# Fitting a nanobody to the helices of a sigma factor

A proline sits in a helix of this target, its ring offering a small nonpolar knob close to an arginine and a tyrosine. The protein is a sigma-70 family RNA polymerase sigma factor from Intrasporangiaceae, possibly just one domain of it, and the binder is a 123-residue nanobody. Every structure and binding effect here comes from computation, not measurement.

Target: MREIEGGDSTRVDDLGQFAAQHGPALVRFSYLLTGGQVAEADDLVQSVFARLAARGMHGIVDPAHYVRRAIVNEHRSRGRHAAVVSRAMPRLVDPPHSHELEESEDRILLLEALKALSDRERTAVVLRYYADLPDDEIATVLTCSRATVRSVIHRALPKLRTRLGQADPTADPAPYPPRGRQ

Starting nanobody: QVQLQESGGGLVQAGSSLRLACAATGSISSFFSVGWYRQAPGKQRGMVAIILSRGLIYYADSVKGRFTISRDNAKNTVYLQMNSLKPEDTATYYCHANNPGIFRLGDDLYDYWGQGTQVTVSS

Predicted structure:
Amino acid sequence: MREIEGGDSTRVDDLGQFAAQHGPALVRFSYLLTGGQVAEADDLVQSVFARLAARGMHGIVDPAHYVRRAIVNEHRSRGRHAAVVSRAMPRLVDPPHSHELEESEDRILLLEALKALSDRERTAVVLRYYADLPDDEIATVLTCSRATVRSVIHRALPKLRTRLGQADPTADPAPYPPRGRQ
Amino acid sequence: QVQLQESGGGLVQAGSSLRLACAATGSISSFFSVGWYRQAPGKQRGMVAIILSRGLIYYADSVKGRFTISRDNAKNTVYLQMNSLKPEDTATYYCHANNPGIFRLGDDLYDYWGQGTQVTVSS
Repeated sequence: MREIEGGDSTRVDDLGQFAAQHGPALVRFSYLLTGGQVAEADDLVQSVFARLAARGMHGIVDPAHYVRRAIVNEHRSRGRHAAVVSRAMPRLVDPPHSHELEESEDRILLLEALKALSDRERTAVVLRYYADLPDDEIATVLTCSRATVRSVIHRALPKLRTRLGQADPTADPAPYPPRGRQ
Repeated sequence: QVQLQESGGGLVQAGSSLRLACAATGSISSFFSVGWYRQAPGKQRGMVAIILSRGLIYYADSVKGRFTISRDNAKNTVYLQMNSLKPEDTATYYCHANNPGIFRLGDDLYDYWGQGTQVTVSS
């Protein structure tokens, strides 16, 4: 009966396609956001997708932005309860190779630097530099002013610099992510 | 590393059923998603059905109600039950799995594909 309007070819009528295509990157986003909590990162993403499956994608113009906001909001909500949730983690099937261990040392240092930030600082930095959001969108996600976003990031960057400087974070172009795979 | 092996394809008449299986060498419950894609000649590969790690299932609109995806974690196998097959279902069917590679920060995203199994539906 109704043809799909041709007004938005990027509209996500197929949540499954979106989940398959973007889900792993959203888990990596959530991994950084949680300071390296693997099970929590997966749970955040899957919980948001479950809510979207129930709600539908009706009225969502930018699904990637919507999902990132939903993940941040869910993460902050869980932190407010100060509850320690312990649950069995699915384990990755393959253990790290020795090559991955070498590359992971720089990545581990970045994660530990992110852990040194407050939750608010880490969230702002991850949104700005990993998700590439402008300050006004970060302010919307964090429910604060643009000036506050700039101030939070301004305070966070020296803390990152100190931690990464101990690990030799010079202008050395860390070759990340590893792109040698074909 | 991880290997995926499809089976169960073949030539059938329209209206028939087939069951595809995908055996994995690793635990399928540890991937973000596992599922099936298909590619007909001259077309791009498209999603058919996927299962997310916590059990959410998605189908392409063209197969809803006719295809059922399932998994058996003990056998590390994902199945696609295909009922009421149509000639437009003719394609190579590929098993796919991925994970975010996040047990260490900065691990690569891993996509794993099987070699494919041919399904041909004649009128």

Numbering runs sequentially along each chain rather than by an antibody scheme. Each round makes a few swaps in the incumbent, the best nanobody so far, and is judged against it.

## CDR1, CDR2 and their neighbors

Round 1 combines S29L, S53T and Y110W, which are predicted to weaken binding sharply. The nanobody's S29 and Y110 have no steady partner, while its S53, in CDR2, hydrogen-bonds to target D42 and Q46. Threonine keeps the hydroxyl but adds a methyl that may crowd this spot. The variant has no reliable placement, so the cause is uncertain.

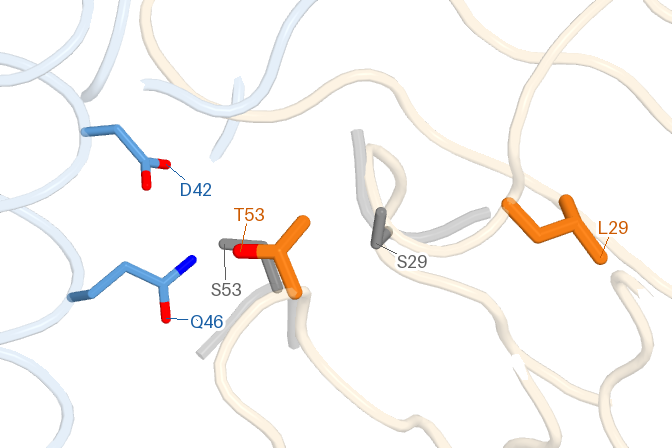
S53T and S29L on the earlier pose, with old side chains gray, new ones orange and target D42 and Q46 blue. Only one of the repeated predictions is pictured each time, with dashes for its possible hydrogen bonds; only those that persist from model to model count as bonds in the text.

Once round 2 puts S30N, N98I and R104S in the sequence, predicted affinity is far lower. In the incumbent, S30 rests on target L92, N98 lies against target P24, the helical proline, and R104 has no lasting contact. Branched isoleucine may fit poorly beside P24, but no dependable pose emerges to show it.

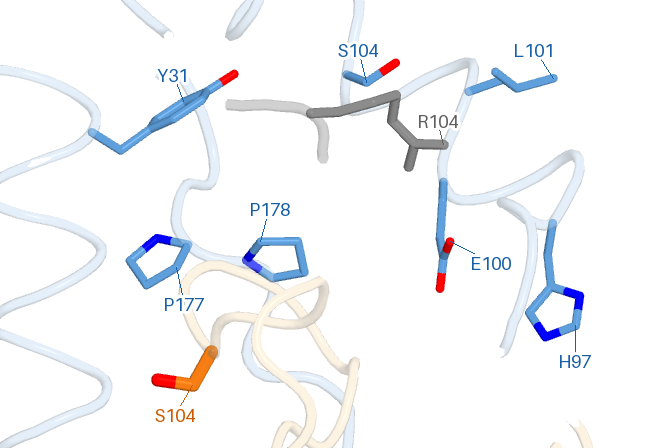
R104S on the earlier pose, with target Y31, H97, E100 and L101.

Round 3 brings F32S, R54Y and R104P. Predicted affinity: much worse, with no settled pose. The ring of CDR1's F32 fills a nonpolar patch formed by target G23, P24, V27, V45 and F49, and CDR2's R54 makes a salt bridge with target D43. Serine cannot fill the patch and tyrosine carries no positive charge, so either loss could be responsible.

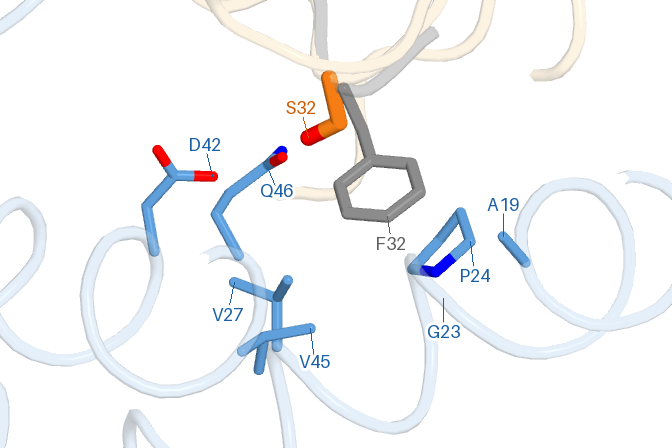
F32S on the earlier pose, with target G23, P24, V27 and V45.

In round 4, S53N, G106D and Y110D have little effect on predicted binding, and the incumbent stays. Asparagine at 53 preserves the hydrogen bonds to target D42 and Q46, as a compact polar group can. Position 106 goes from grazing target R28 and P178 to placing a negative charge near target E103, while 110 still has no steady partner. The nanobody's L105 gains a backbone hydrogen bond to target R28, which may offset the repulsion.

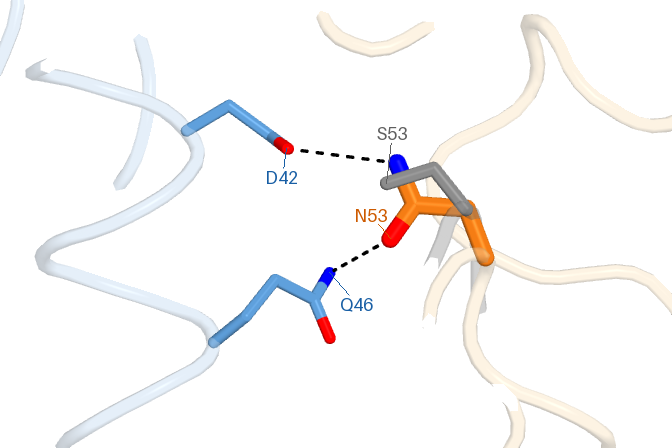
S53N with target D42 and Q46.

## CDR3 along the helix from P24 to Y31

With N99A, F103A and L105D in the sequence, round 5 has far lower predicted affinity and cannot be placed with confidence. N99 only brushes target P24, and F103 only brushes target D94, P96 and E100. L105, however, nestles against target L32, R107 and L110. A charged aspartate among those leucines is a plausible cost.

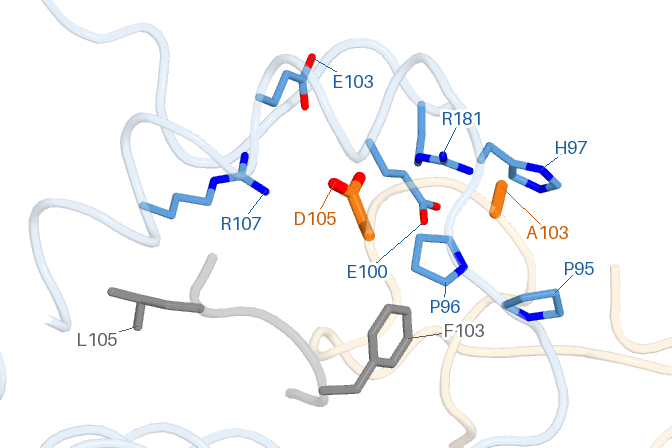
L105D and F103A on the earlier pose, with target P96, E100, E103 and R107.

Round 6 tries S53V and L109F. Predicted affinity: sharply down, again without a trustworthy pose. Valine has no polar group for the bonds S53 makes to target D42 and Q46. Phenylalanine also puts a larger, rigid side chain where CDR3's L109 leans on target P24.

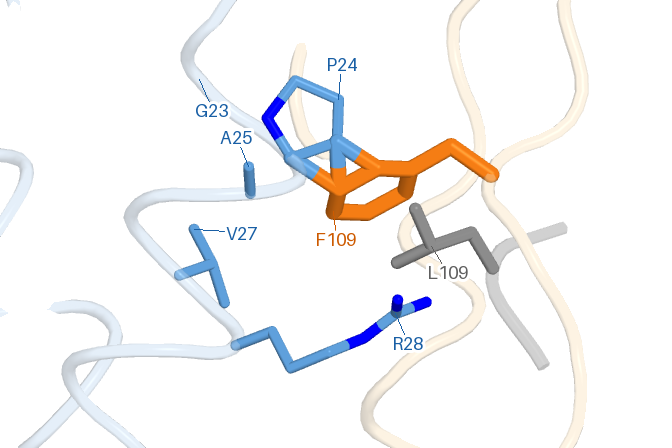
L109F with target P24, A25 and R28.

D107G and L109A, in round 7, leave predicted binding about the same and are not adopted. The nanobody's D107 bonds to target R28 through the backbone, and glycine keeps that bond. Alanine at 109 still reaches target P24, suggesting that a small nonpolar group is enough there.

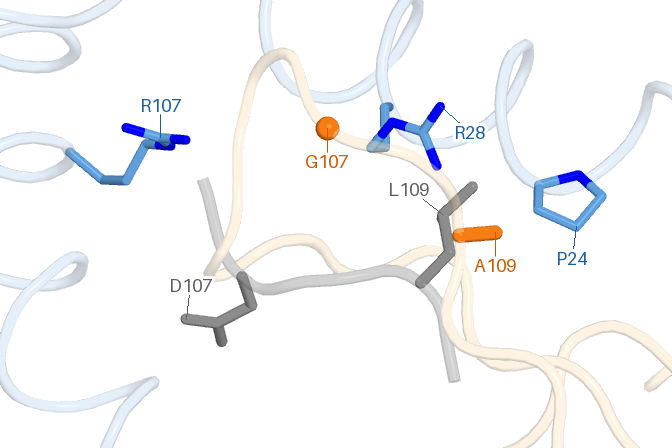
L109A and D107G with target P24, R28 and R107.

Once round 8 introduces D108G and L109W, expected affinity is far lower and the pose is unresolved. D108 only skims target R28 and P178, whereas L109 sits against target P24. Since alanine was tolerated at 109 and variants with either aromatic fared badly, excess bulk is a reasonable suspect.

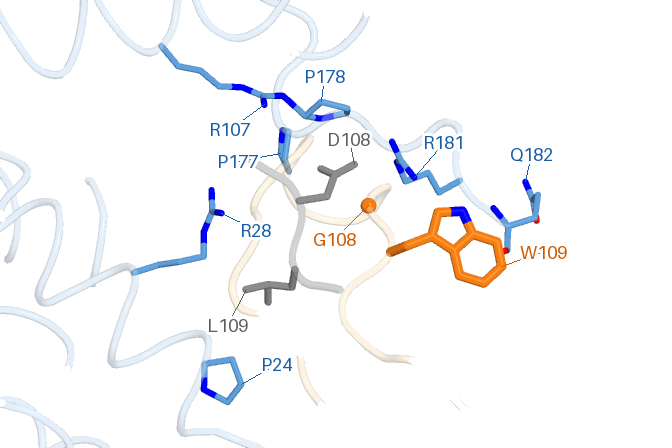
L109W and D108G on the earlier pose, with target P24, R28 and P178.

Round 9 takes S53G, L56K and I102F. Predicted affinity: much reduced, with no reliable complex. Glycine removes the hydroxyl serving target D42 and Q46, and lysine brings charge to where L56 covers target F49 and A50. Phenylalanine may also overfill the niche I102 occupies among target R28, Y31 and V38.

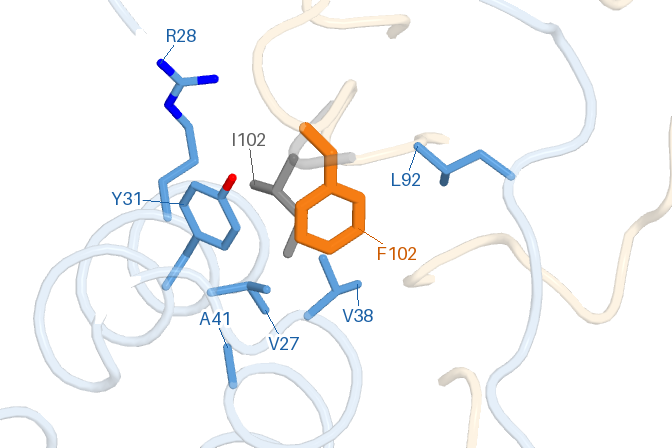
I102F on the earlier pose, with target R28, Y31 and V38.

In round 10, I57A, F103P and R104N are predicted to improve binding, and the variant becomes the incumbent. Where F103 made only glancing contact, proline lies against target Y31 and has a backbone hydrogen bond to target R107. Proline rings sit well on aromatic faces and can stiffen a loop. N104 now lightly touches target R28 and R107, while position 57 still has no steady contact.

The pose shifts too, bringing the nanobody's L56 against target A53 and giving its L105 a backbone bond to target R28. The credit belongs to the swaps as a group.

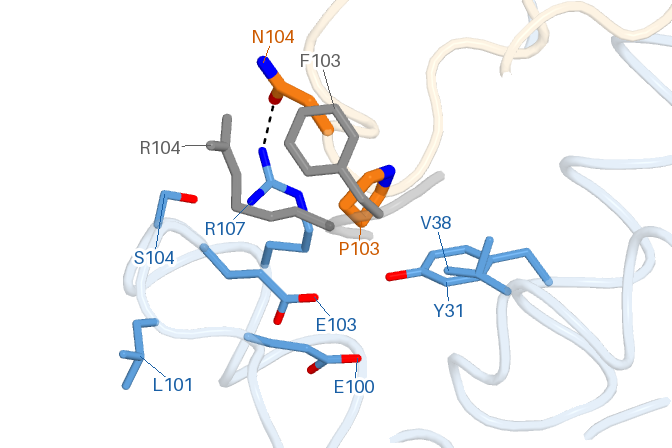
F103P and R104N with target Y31, V38 and R107.

## CDR2 and the surface around D42 and Q46

With R54Y and Y58L in place, round 11 has far lower predicted affinity and no convincing pose. The incumbent's R54 pairs with target D43, lies along Q46 and hydrogen-bonds to S47, while its Y58 covers target L15 and G16. The variant gives up both the positive charge and the flat ring at 58. This second setback involving R54Y suggests that the salt bridge matters.

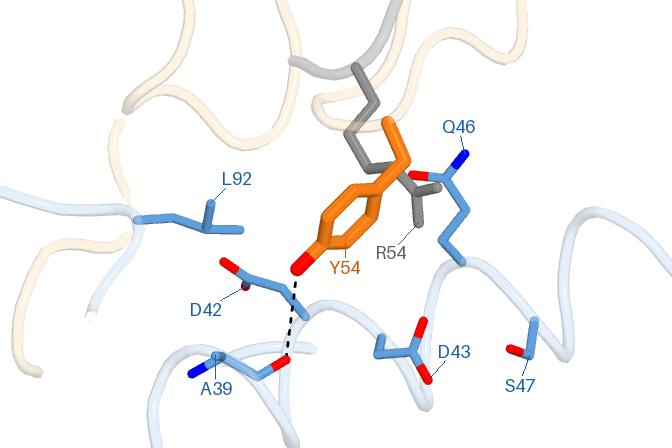
R54Y with target D43, Q46 and S47.

Round 12 pairs F32Y with S53Y. Predicted affinity: far worse, with the placement uncertain. Tyrosine at 32 adds a hydroxyl to a ring enclosed by target A19, G23, P24, V27, V45 and F49, where it may find no partner. At 53, a large ring replaces the small group bonded to target D42 and Q46.

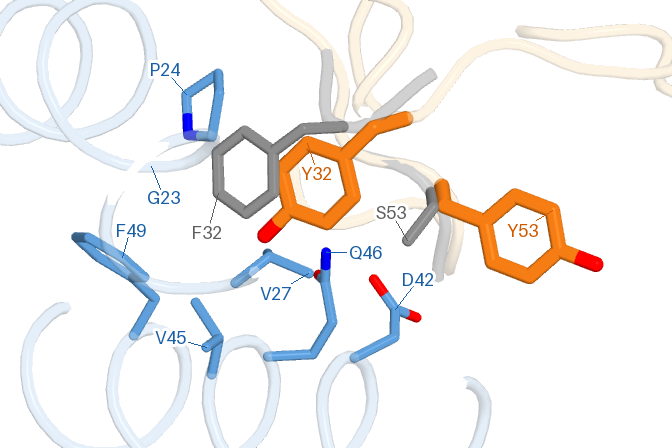
F32Y and S53Y on the earlier pose, with target V27, D42, V45, Q46 and F49.

L52M, S53T and L109N, in round 13, are predicted to weaken binding greatly, and the pose moves. Methionine at 52 keeps leucine's contact with target Q46 and adds F49. But T53 bonds only to target Q46, losing D42, and N109 merely grazes target R28 where leucine lay against P24, A25 and R28. Those losses seem to outweigh the added contact.

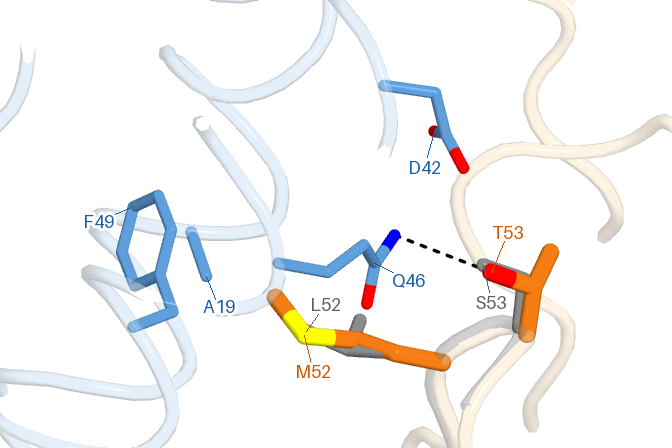
L52M and S53T with the old nanobody laid onto the new pose, beside target D42, Q46 and F49.

Once round 14 installs S53R and L105V, predicted affinity is lower. Arginine forms a salt bridge with target D42 but loses the bond to Q46. L105 had a backbone bond to target R28 and lay against Y31, L32 and R107, whereas the shorter valine hardly reaches R28. The pose shifts, and the nanobody's I102 also leaves target R28. A new salt bridge apparently cannot pay for this much lost contact.

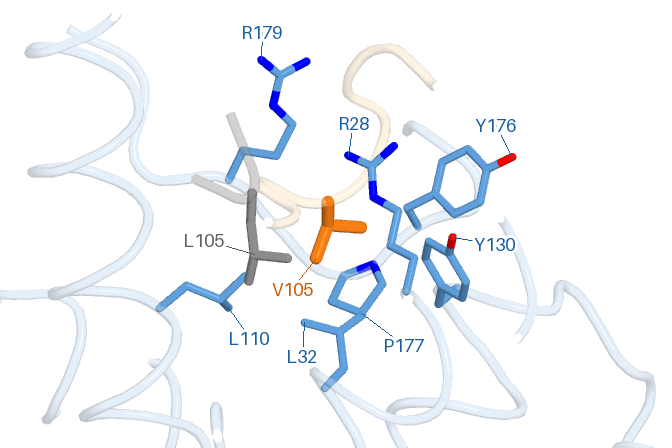
L105V with the old nanobody laid onto the new pose, beside target R28, L32 and L110.

## The nonpolar surface from L15 to V38

Round 15 makes Y58F and P100A. Predicted affinity: improved, and both swaps are carried forward. Phenylalanine keeps the contacts with target L15 and G16 and adds A53, so a ring without a hydroxyl may suit this nonpolar corner better. A100, like the proline before it, touches target P24 and V27 and has a backbone bond to R28. Only 58 shows a changed contact, but neither swap is tested alone.

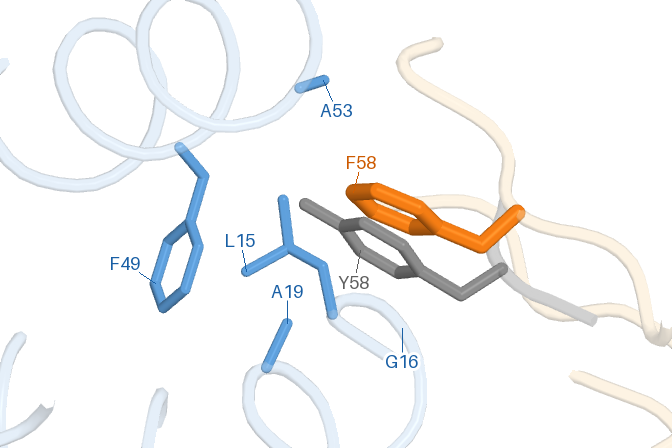
Y58F with target L15, G16 and A53.

In round 16, F32E and P103L are predicted to weaken binding severely, leaving no credible pose. Glutamate brings charge to the nonpolar patch F32 fills around target V27, V45 and F49. Leucine removes the proline that rests on target Y31 and has a backbone bond to it in the incumbent. Either could be costly.

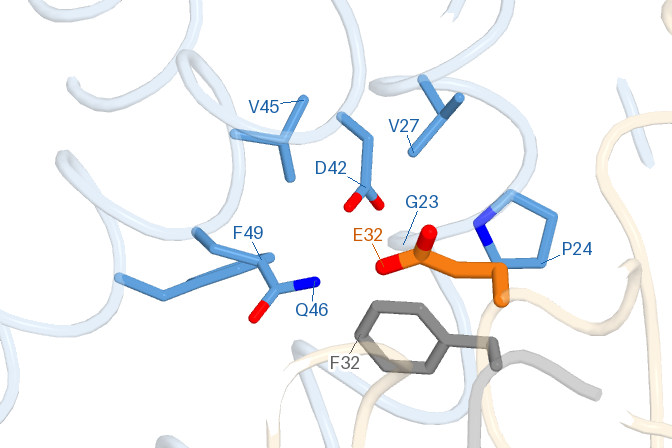
F32E with target P24, V27, V45 and F49.

With I102L and D108G in the sequence, round 17 has essentially unchanged predicted affinity, so the incumbent holds. Leucine keeps target Y31 and V38 but loses V27 and R28. Position 108 trades its backbone bond to target R28 for a faint touch. The contacts do not explain why these losses cost so little.

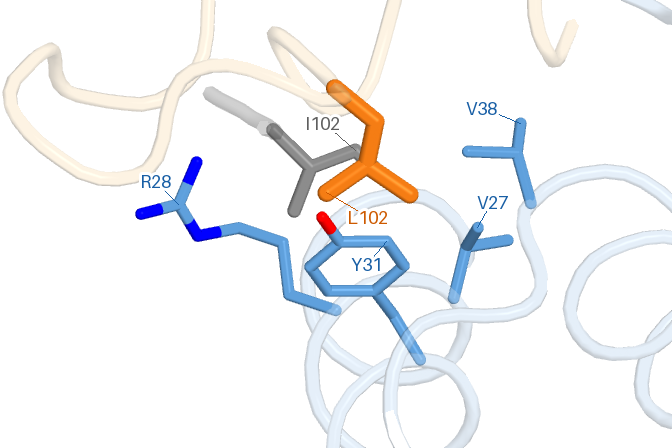
I102L with target V27, R28, Y31 and V38.

Round 18 joins G101N to I102L. Predicted affinity: maintained, and the swaps are not kept. Position 101 only brushes target R28 before and after, and L102 again retains just target Y31 and V38. The nanobody's D107 gains a backbone bond to target R28. Tolerated in both pairings, leucine looks like an adequate substitute at 102.

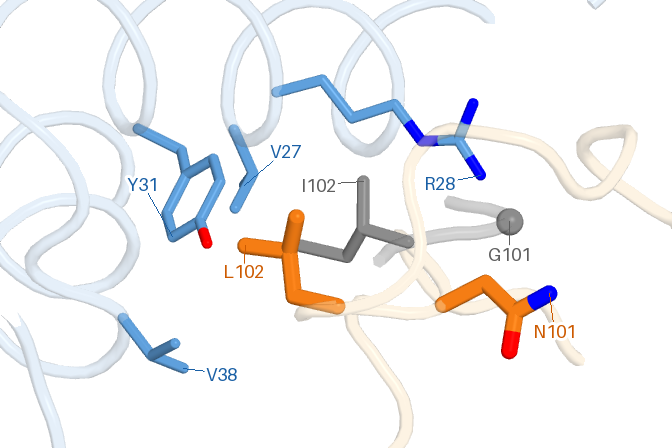
I102L and G101N with target V27, R28, Y31 and V38.

## What the target wants

The best design is the round 15 variant, carrying I57A, Y58F, P100A, F103P and R104N. It is predicted to bind far better than the start, with moderate confidence in its modelled interface.

Final nanobody: QVQLQESGGGLVQAGSSLRLACAATGSISSFFSVGWYRQAPGKQRGMVAIILSRGLAFYADSVKGRFTISRDNAKNTVYLQMNSLKPEDTATYYCHANNAGIPNLGDDLYDYWGQGTQVTVSS

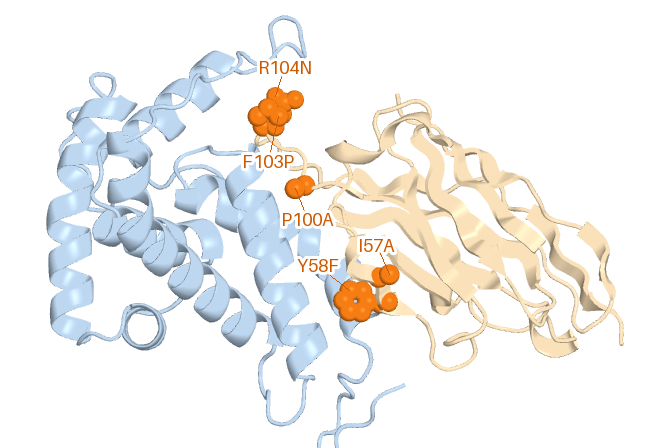
The final complex, with the target pale blue, the nanobody pale orange and side chains that differ from the start as orange spheres.

Because swaps always came in groups, the preferences at single positions are inferences. The predictions favor phenylalanine at nanobody position 32, in the patch around target P24, V27, V45 and F49. In CDR2 they favor leucine at 56 and phenylalanine at 58, covering the surface from target L15 and G16 to F49 and A53. Position 53 suits serine or asparagine, which bond to both target D42 and Q46, and 54 suits arginine, opposite target D43.

In CDR3, the predictions favor backbone hydrogen bonds to target R28 and nonpolar side chains along its helix. That means alanine at 100, isoleucine or leucine at 102, proline at 103 against target Y31, leucine at 105, and leucine or alanine at 109 beside target P24.

They disfavor polar or charged groups at 32, lysine at 56, shortening 105, and aromatic bulk at 102 or 109. They also argue against giving up the charge at 54, or placing anything at 53 that cannot bond to both of its partners.